An antibody Fv against a yeast ubiquitin-like domain

A methionine lies on a helix of the target, a greasy side chain amid charged and polar neighbors. The target is a ubiquitin-like domain-containing protein from Saccharomycetales, and the site spans this helix, a nearby strand and adjoining loops.

Target sequence: MQLNLKSLTGANIKIEVEPKDTPADIKEMVQQKEGIPPEQQKLIWDGKQMDDNKTIEEYKISAGATLHLVLALRGGC

Starting Fv: VH: EVKLVESGGGLVQPGGSLSLSCAASGFKMRFAIMTWVRQPPGKALEWLALIDSKEDGETTEYSASVKGRFTISRDNSQSILYLQMNALRAEDSATYYCTRLREKNKFIEYWGQGTTLTVSS VL: DIQMTQSPASLSVSVGETVTITCRATKNIGSDLAWYQQKQGRSPQLLVYAADRLADGVPSRFSGSGSGTQFSLRINSLQSEDFGNYYCQHTLTPPYTFGGGTKLEIK

Numbering is sequential along each chain. All structures are predicted, and each effect comes from comparing modelled interfaces, not from measurement.

At the start, heavy-chain K28 and R30 in CDR-H1 form salt bridges with the target's acidic patch of E18, D21 and D25, while heavy-chain F31 rests on the helix at M29. CDR-H2 reaches the strand, and CDR-H3 meets the helix from E28 to E34. Each step alters the current lead, initially this design.

Step 1. Heavy-chain E103->F, in CDR-H3, lowers computed binding. The glutamate lies against target Q32, hydrogen-bonds to it through the backbone and pairs with target K33. With phenylalanine the model finds no reliable placement, perhaps because a bulky ring suits this polar spot poorly.

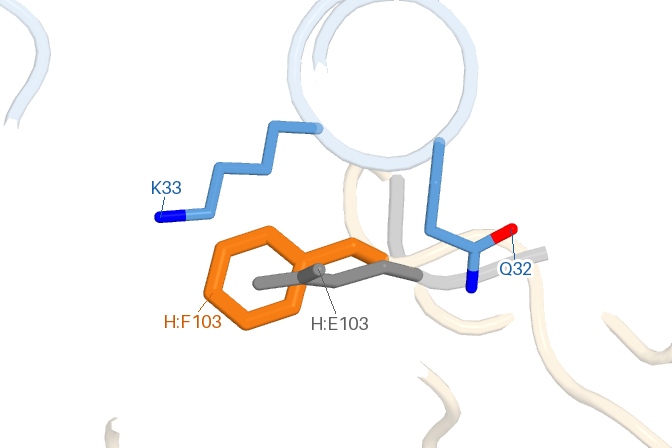
Heavy-chain E103->F beside target Q32 and K33, with the old side chain gray, the new one orange and target residues blue. The close-ups each come from a single predicted structure, whose polar contacts are dashed; the description keeps to bonds found in a majority of the models.

Step 2. Heavy-chain K104->G, also in CDR-H3, is expected to hurt. The lysine packs against target K33 and E34 and hydrogen-bonds to the backbones of Q32 and E34. Glycine leaves the pose uncertain, plausibly because it removes that packing and loosens the loop.

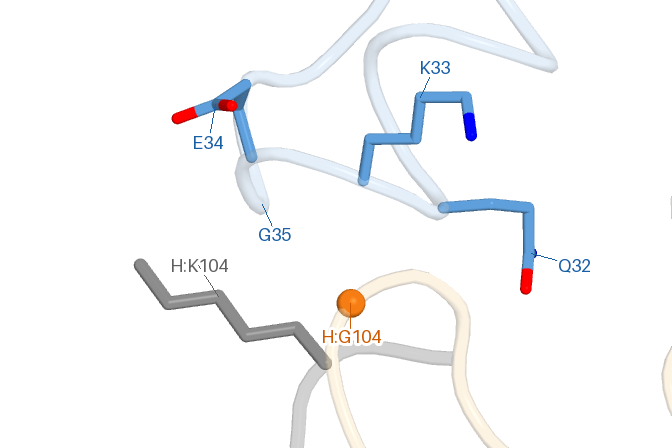
Heavy-chain K104->G, overlaid on the earlier pose, near target Q32, K33, E34 and G35.

Step 3. With heavy-chain L101->Q in CDR-H3, computed binding goes up, and this becomes the current lead. Either residue only grazes target Q32. Elsewhere, heavy-chain E109 gains a hydrogen bond to Q32, while heavy-chain K54 loses its salt bridge to target E18 and heavy-chain K104 its bond to the E34 backbone. The benefit may be indirect, through a resettled loop.

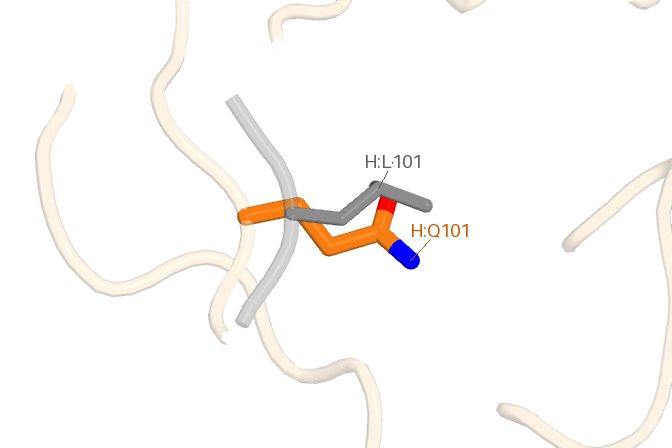
Heavy-chain L101->Q, with no target residue near enough to draw.

Step 4. Together, heavy-chain E55->Q in CDR-H2 and E103->Q in CDR-H3 are expected to help, and both are kept. Each gives up a salt bridge to target K33. Q55 now hydrogen-bonds to the backbone of target K14 and E16 and packs against I15 as well as E16, while Q103 retains the contacts with target Q32. Amides can donate hydrogen bonds and escape repulsion from an acidic surface, but neither mutation can be credited alone.

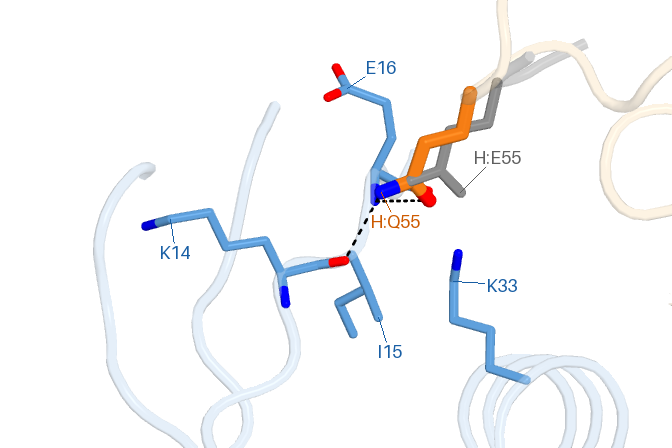
Heavy-chain E55->Q with target K14, I15, E16 and K33.

Step 5. Heavy-chain S53->D, in CDR-H2, leaves computed binding essentially unchanged. Neither serine nor aspartate makes lasting contact with the target, so the current lead stands.

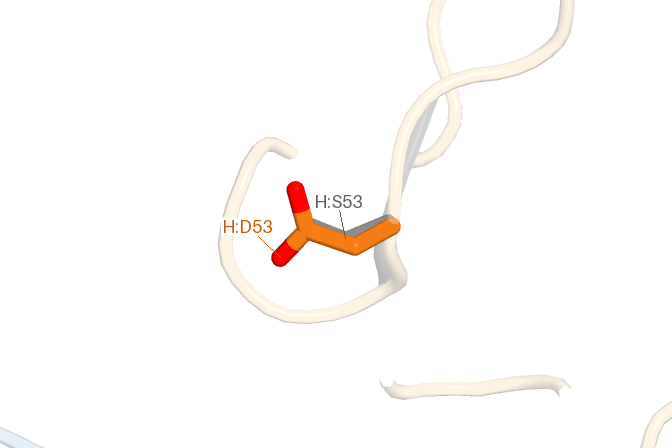
Heavy-chain S53->D, with no target residue in drawing range.

Step 6. Computed binding goes down with heavy-chain K104->S. Serine preserves the backbone-to-backbone hydrogen bond with target Q32 and adds another to that backbone, but loses the packing against K33 and E34. Taken with glycine, this suggests that lysine's length, and possibly its charge, matters here.

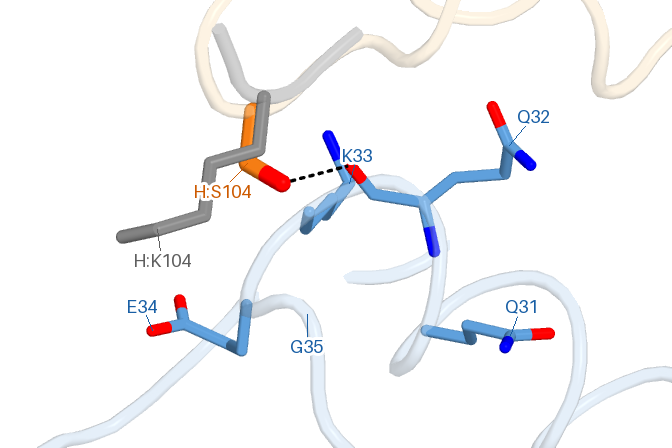
Heavy-chain K104->S beside target Q31 through G35.

Step 7. Heavy-chain R30->E is expected to hurt badly. The arginine lies against target E18 and forms salt bridges with both E18 and D21. Glutamate would bring like charges together, a likely reason that the model cannot settle on a pose.

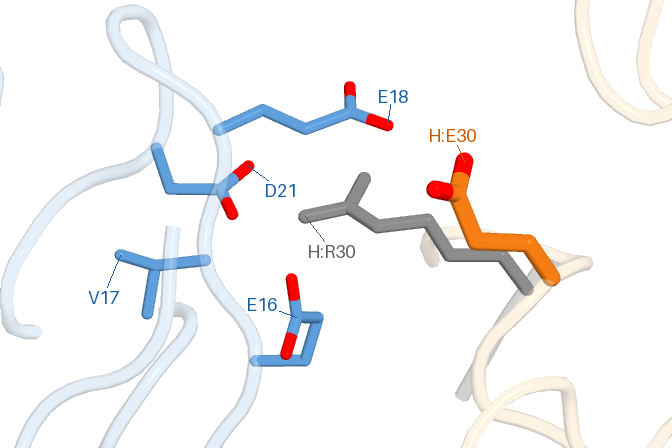
Heavy-chain R30->E, overlaid on the earlier pose, near target E16, V17, E18 and D21.

Step 8. Combining heavy-chain K28->S in CDR-H1 with R102->I in CDR-H3 sends computed binding sharply down. The lysine bridges target D21 and D25, and the arginine lies along target Q31 and Q32. The variant has no dependable pose. Two positive charges vanish at once, so the blame cannot be apportioned.

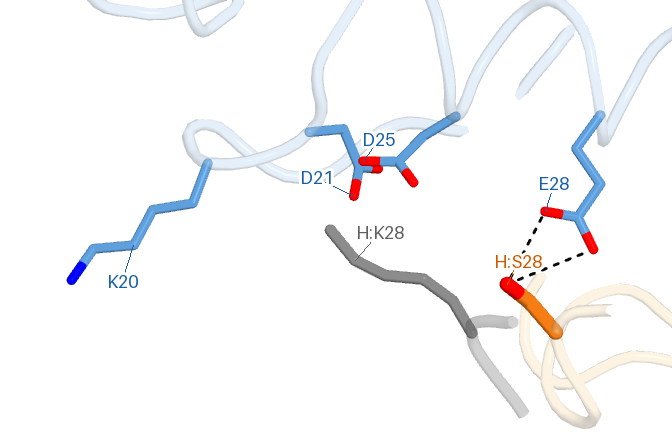
Heavy-chain K28->S near target K20, D21, D25 and E28.

Step 9. The pair of heavy-chain F31->L in CDR-H1 and E109->D in CDR-H3 is expected to hurt. Phenylalanine touches target D25 and M29, whereas leucine touches only M29. The shorter aspartate loses the hydrogen bond to target Q32, and heavy-chain Q103 also loses its backbone bond there. Either mutation could be responsible.

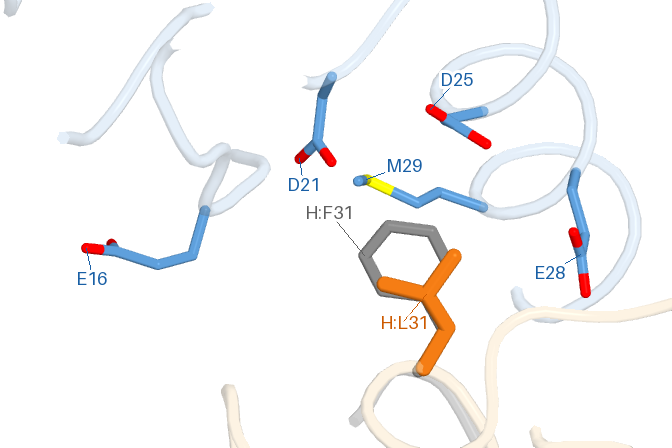
Heavy-chain F31->L near target D21, D25, E28 and M29.

Step 10. Heavy-chain R30->A causes a large drop in computed binding, and no convincing pose emerges. Alanine adds no negative charge, so repulsion is unlikely to be the whole story at this position. Losing arginine's salt bridges to target E18 and D21 appears to be enough.

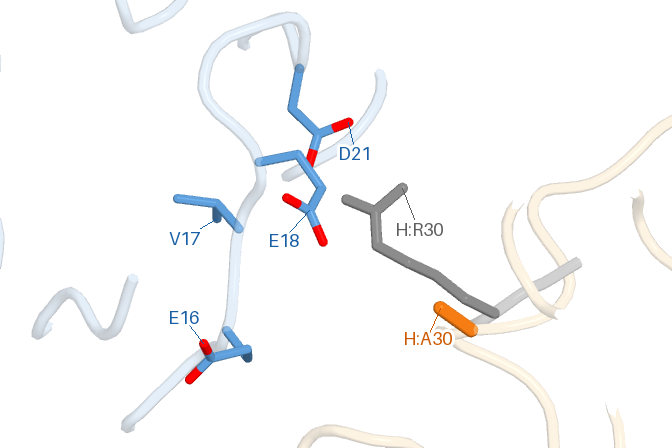
Heavy-chain R30->A near target E16, V17, E18 and D21.

Step 11. With heavy-chain R30->Y and R100->Y, the latter in CDR-H3, computed binding goes far down. Tyrosines offer bulk but cannot replace the salt bridges from R30 to target E18 and D21, or from R100 to target E28, and the placement becomes unreliable. Since other R30 replacements are so costly alone, this says little about R100.

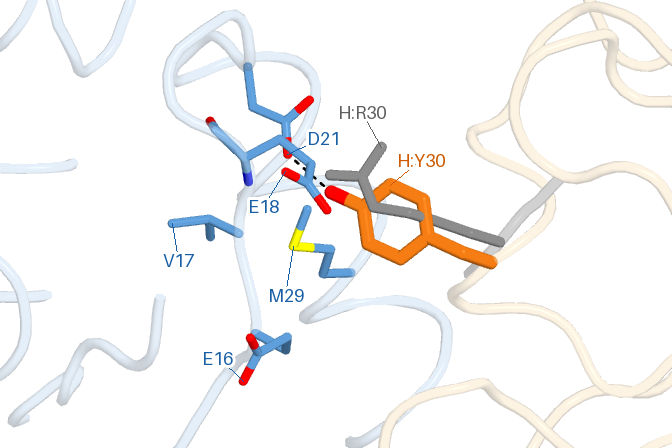
Heavy-chain R30->Y near target E16, E18, D21 and M29.

Step 12. Heavy-chain D52->K, in CDR-H2, is expected to help and joins the current lead. Neither residue touches the target consistently, so contacts do not explain the gain. A more positive loop may complement the acidic site, although adding an acid next door in step 5 made little difference.

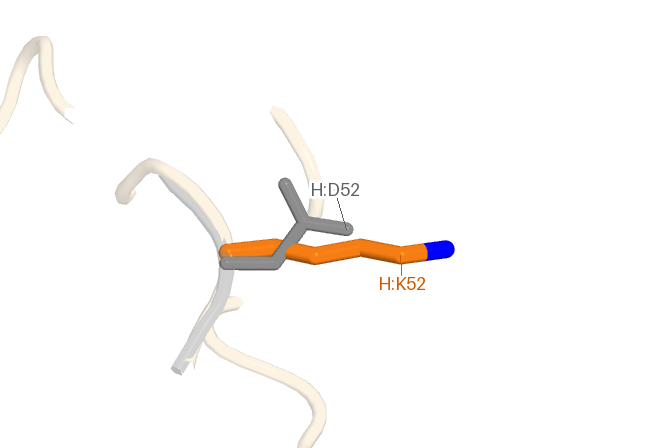
Heavy-chain D52->K, with no target residue close enough to show.

Step 13. Computed binding falls steeply with heavy-chain Q55->Y. The ring packs against target E16, E18 and M29, but glutamine's hydrogen bonds to the K14 and E16 backbone disappear. Heavy-chain F31 gains contact with target E28, while heavy-chain K28 loses its bridge to D21 and R30 its packing on E18. The new packing seems a poor trade for well-matched polar contacts.

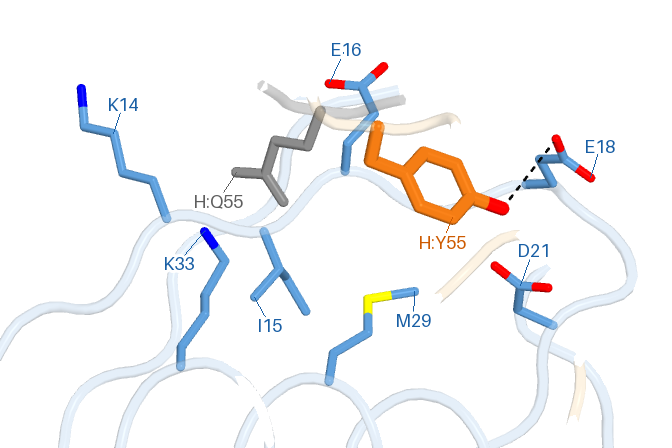
Heavy-chain Q55->Y among target K14, I15, E16, E18 and M29.

Step 14. Heavy-chain F27->N, in CDR-H1, makes no real difference to computed binding and is not kept. Phenylalanine only brushes target E28, whereas asparagine packs against it and forms a hydrogen bond. Heavy-chain F31 also gains contact with E28. An exposed hydrogen bond may do little more than replace one to water.

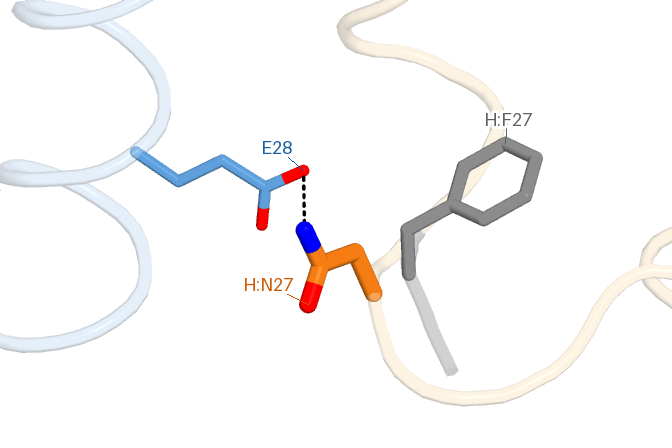
Heavy-chain F27->N beside target E28.

Step 15. Heavy-chain E109->P is expected to hurt considerably. The hydrogen bond to target Q32 is lost, as it was with aspartate, and packing against target K33 passes from heavy-chain K104 to Q103. Proline's rigid backbone may also distort the base of CDR-H3.

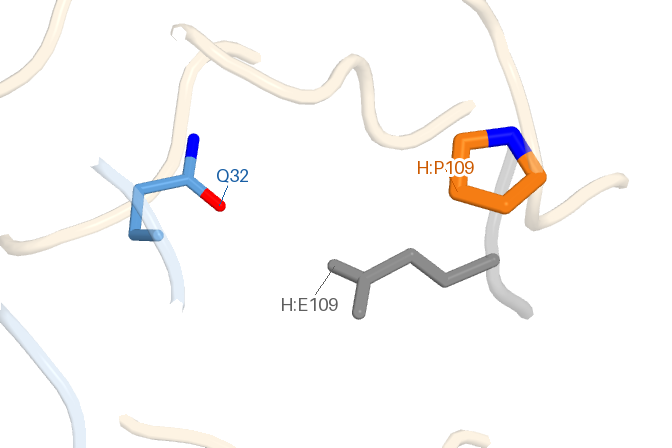
Heavy-chain E109->P near target Q32.

Step 16. Heavy-chain F31->I raises computed binding and enters the current lead. Packing moves from target D25 and M29 to E28 and M29. Isoleucine's compact, branched shape may fit the helix better, since phenylalanine also reached E28 in step 14 without a gain. Leucine was never tried alone, so it offers no fair comparison.

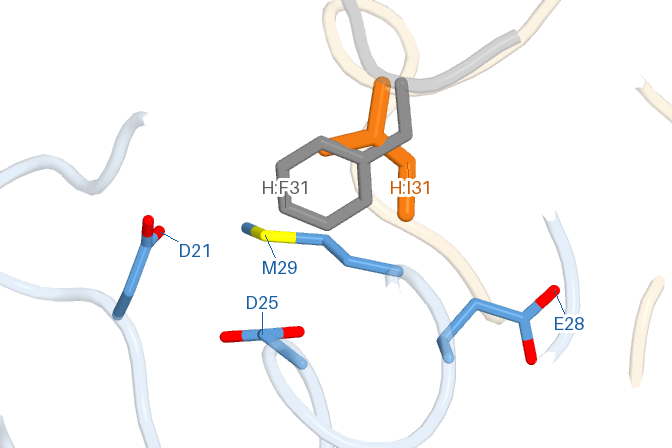
Heavy-chain F31->I beside target D21, D25, E28 and M29.

Step 17. With heavy-chain R102->L, computed binding goes down sharply. Arginine packs along target Q31 and Q32, while leucine reaches only Q32. Length and charge may both matter, though arginine forms no salt bridge here. The same explanation would fit isoleucine in step 8.

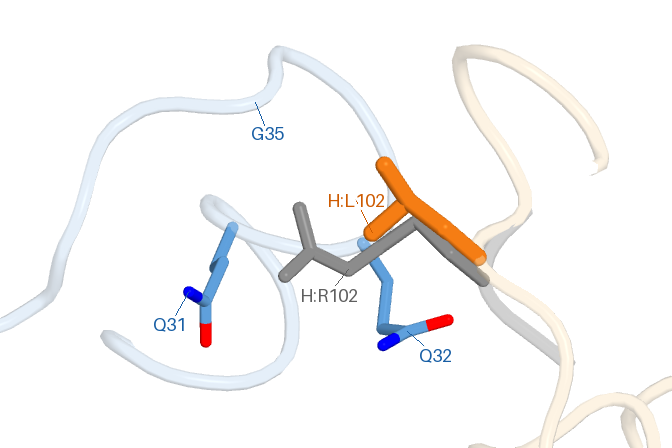
Heavy-chain R102->L near target Q31, Q32 and G35.

The best design is the lead from step 16, carrying heavy-chain F31->I, D52->K, E55->Q, L101->Q and E103->Q, with the light chain unchanged. Its predicted binding is far better than at the start, and the modelled interface is moderately confident.

Final Fv: VH: EVKLVESGGGLVQPGGSLSLSCAASGFKMRIAIMTWVRQPPGKALEWLALIKSKQDGETTEYSASVKGRFTISRDNSQSILYLQMNALRAEDSATYYCTRQRQKNKFIEYWGQGTTLTVSS VL: DIQMTQSPASLSVSVGETVTITCRATKNIGSDLAWYQQKQGRSPQLLVYAADRLADGVPSRFSGSGSGTQFSLRINSLQSEDFGNYYCQHTLTPPYTFGGGTKLEIK

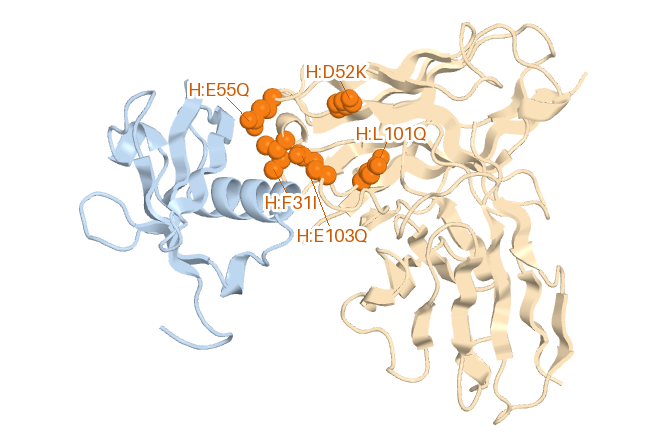
The final complex, with the target pale blue, the binder pale orange and side chains that differ from the start as orange spheres.

The predictions favor a binder that meets this target's acids with long, positive side chains. Heavy-chain R30, facing target E18 and D21, is the clearest case. Heavy-chain K28, K54 and R100 also form salt bridges in the final model, though none is tested alone.

At target M29, the predictions favor isoleucine over phenylalanine at heavy-chain 31. Around target Q31 to G35, they favor the reach of heavy-chain R102 and K104, with E109 hydrogen-bonding to Q32. Glutamines at heavy-chain 55 and 103, supported as a pair, suit the strand backbone and Q32. Heavy-chain K52 and Q101 are expected to help with little or no direct contact.

The changes to avoid are replacing heavy-chain R30, shortening R102 or K104, placing aromatic rings at 55 or 103, and putting proline at 109.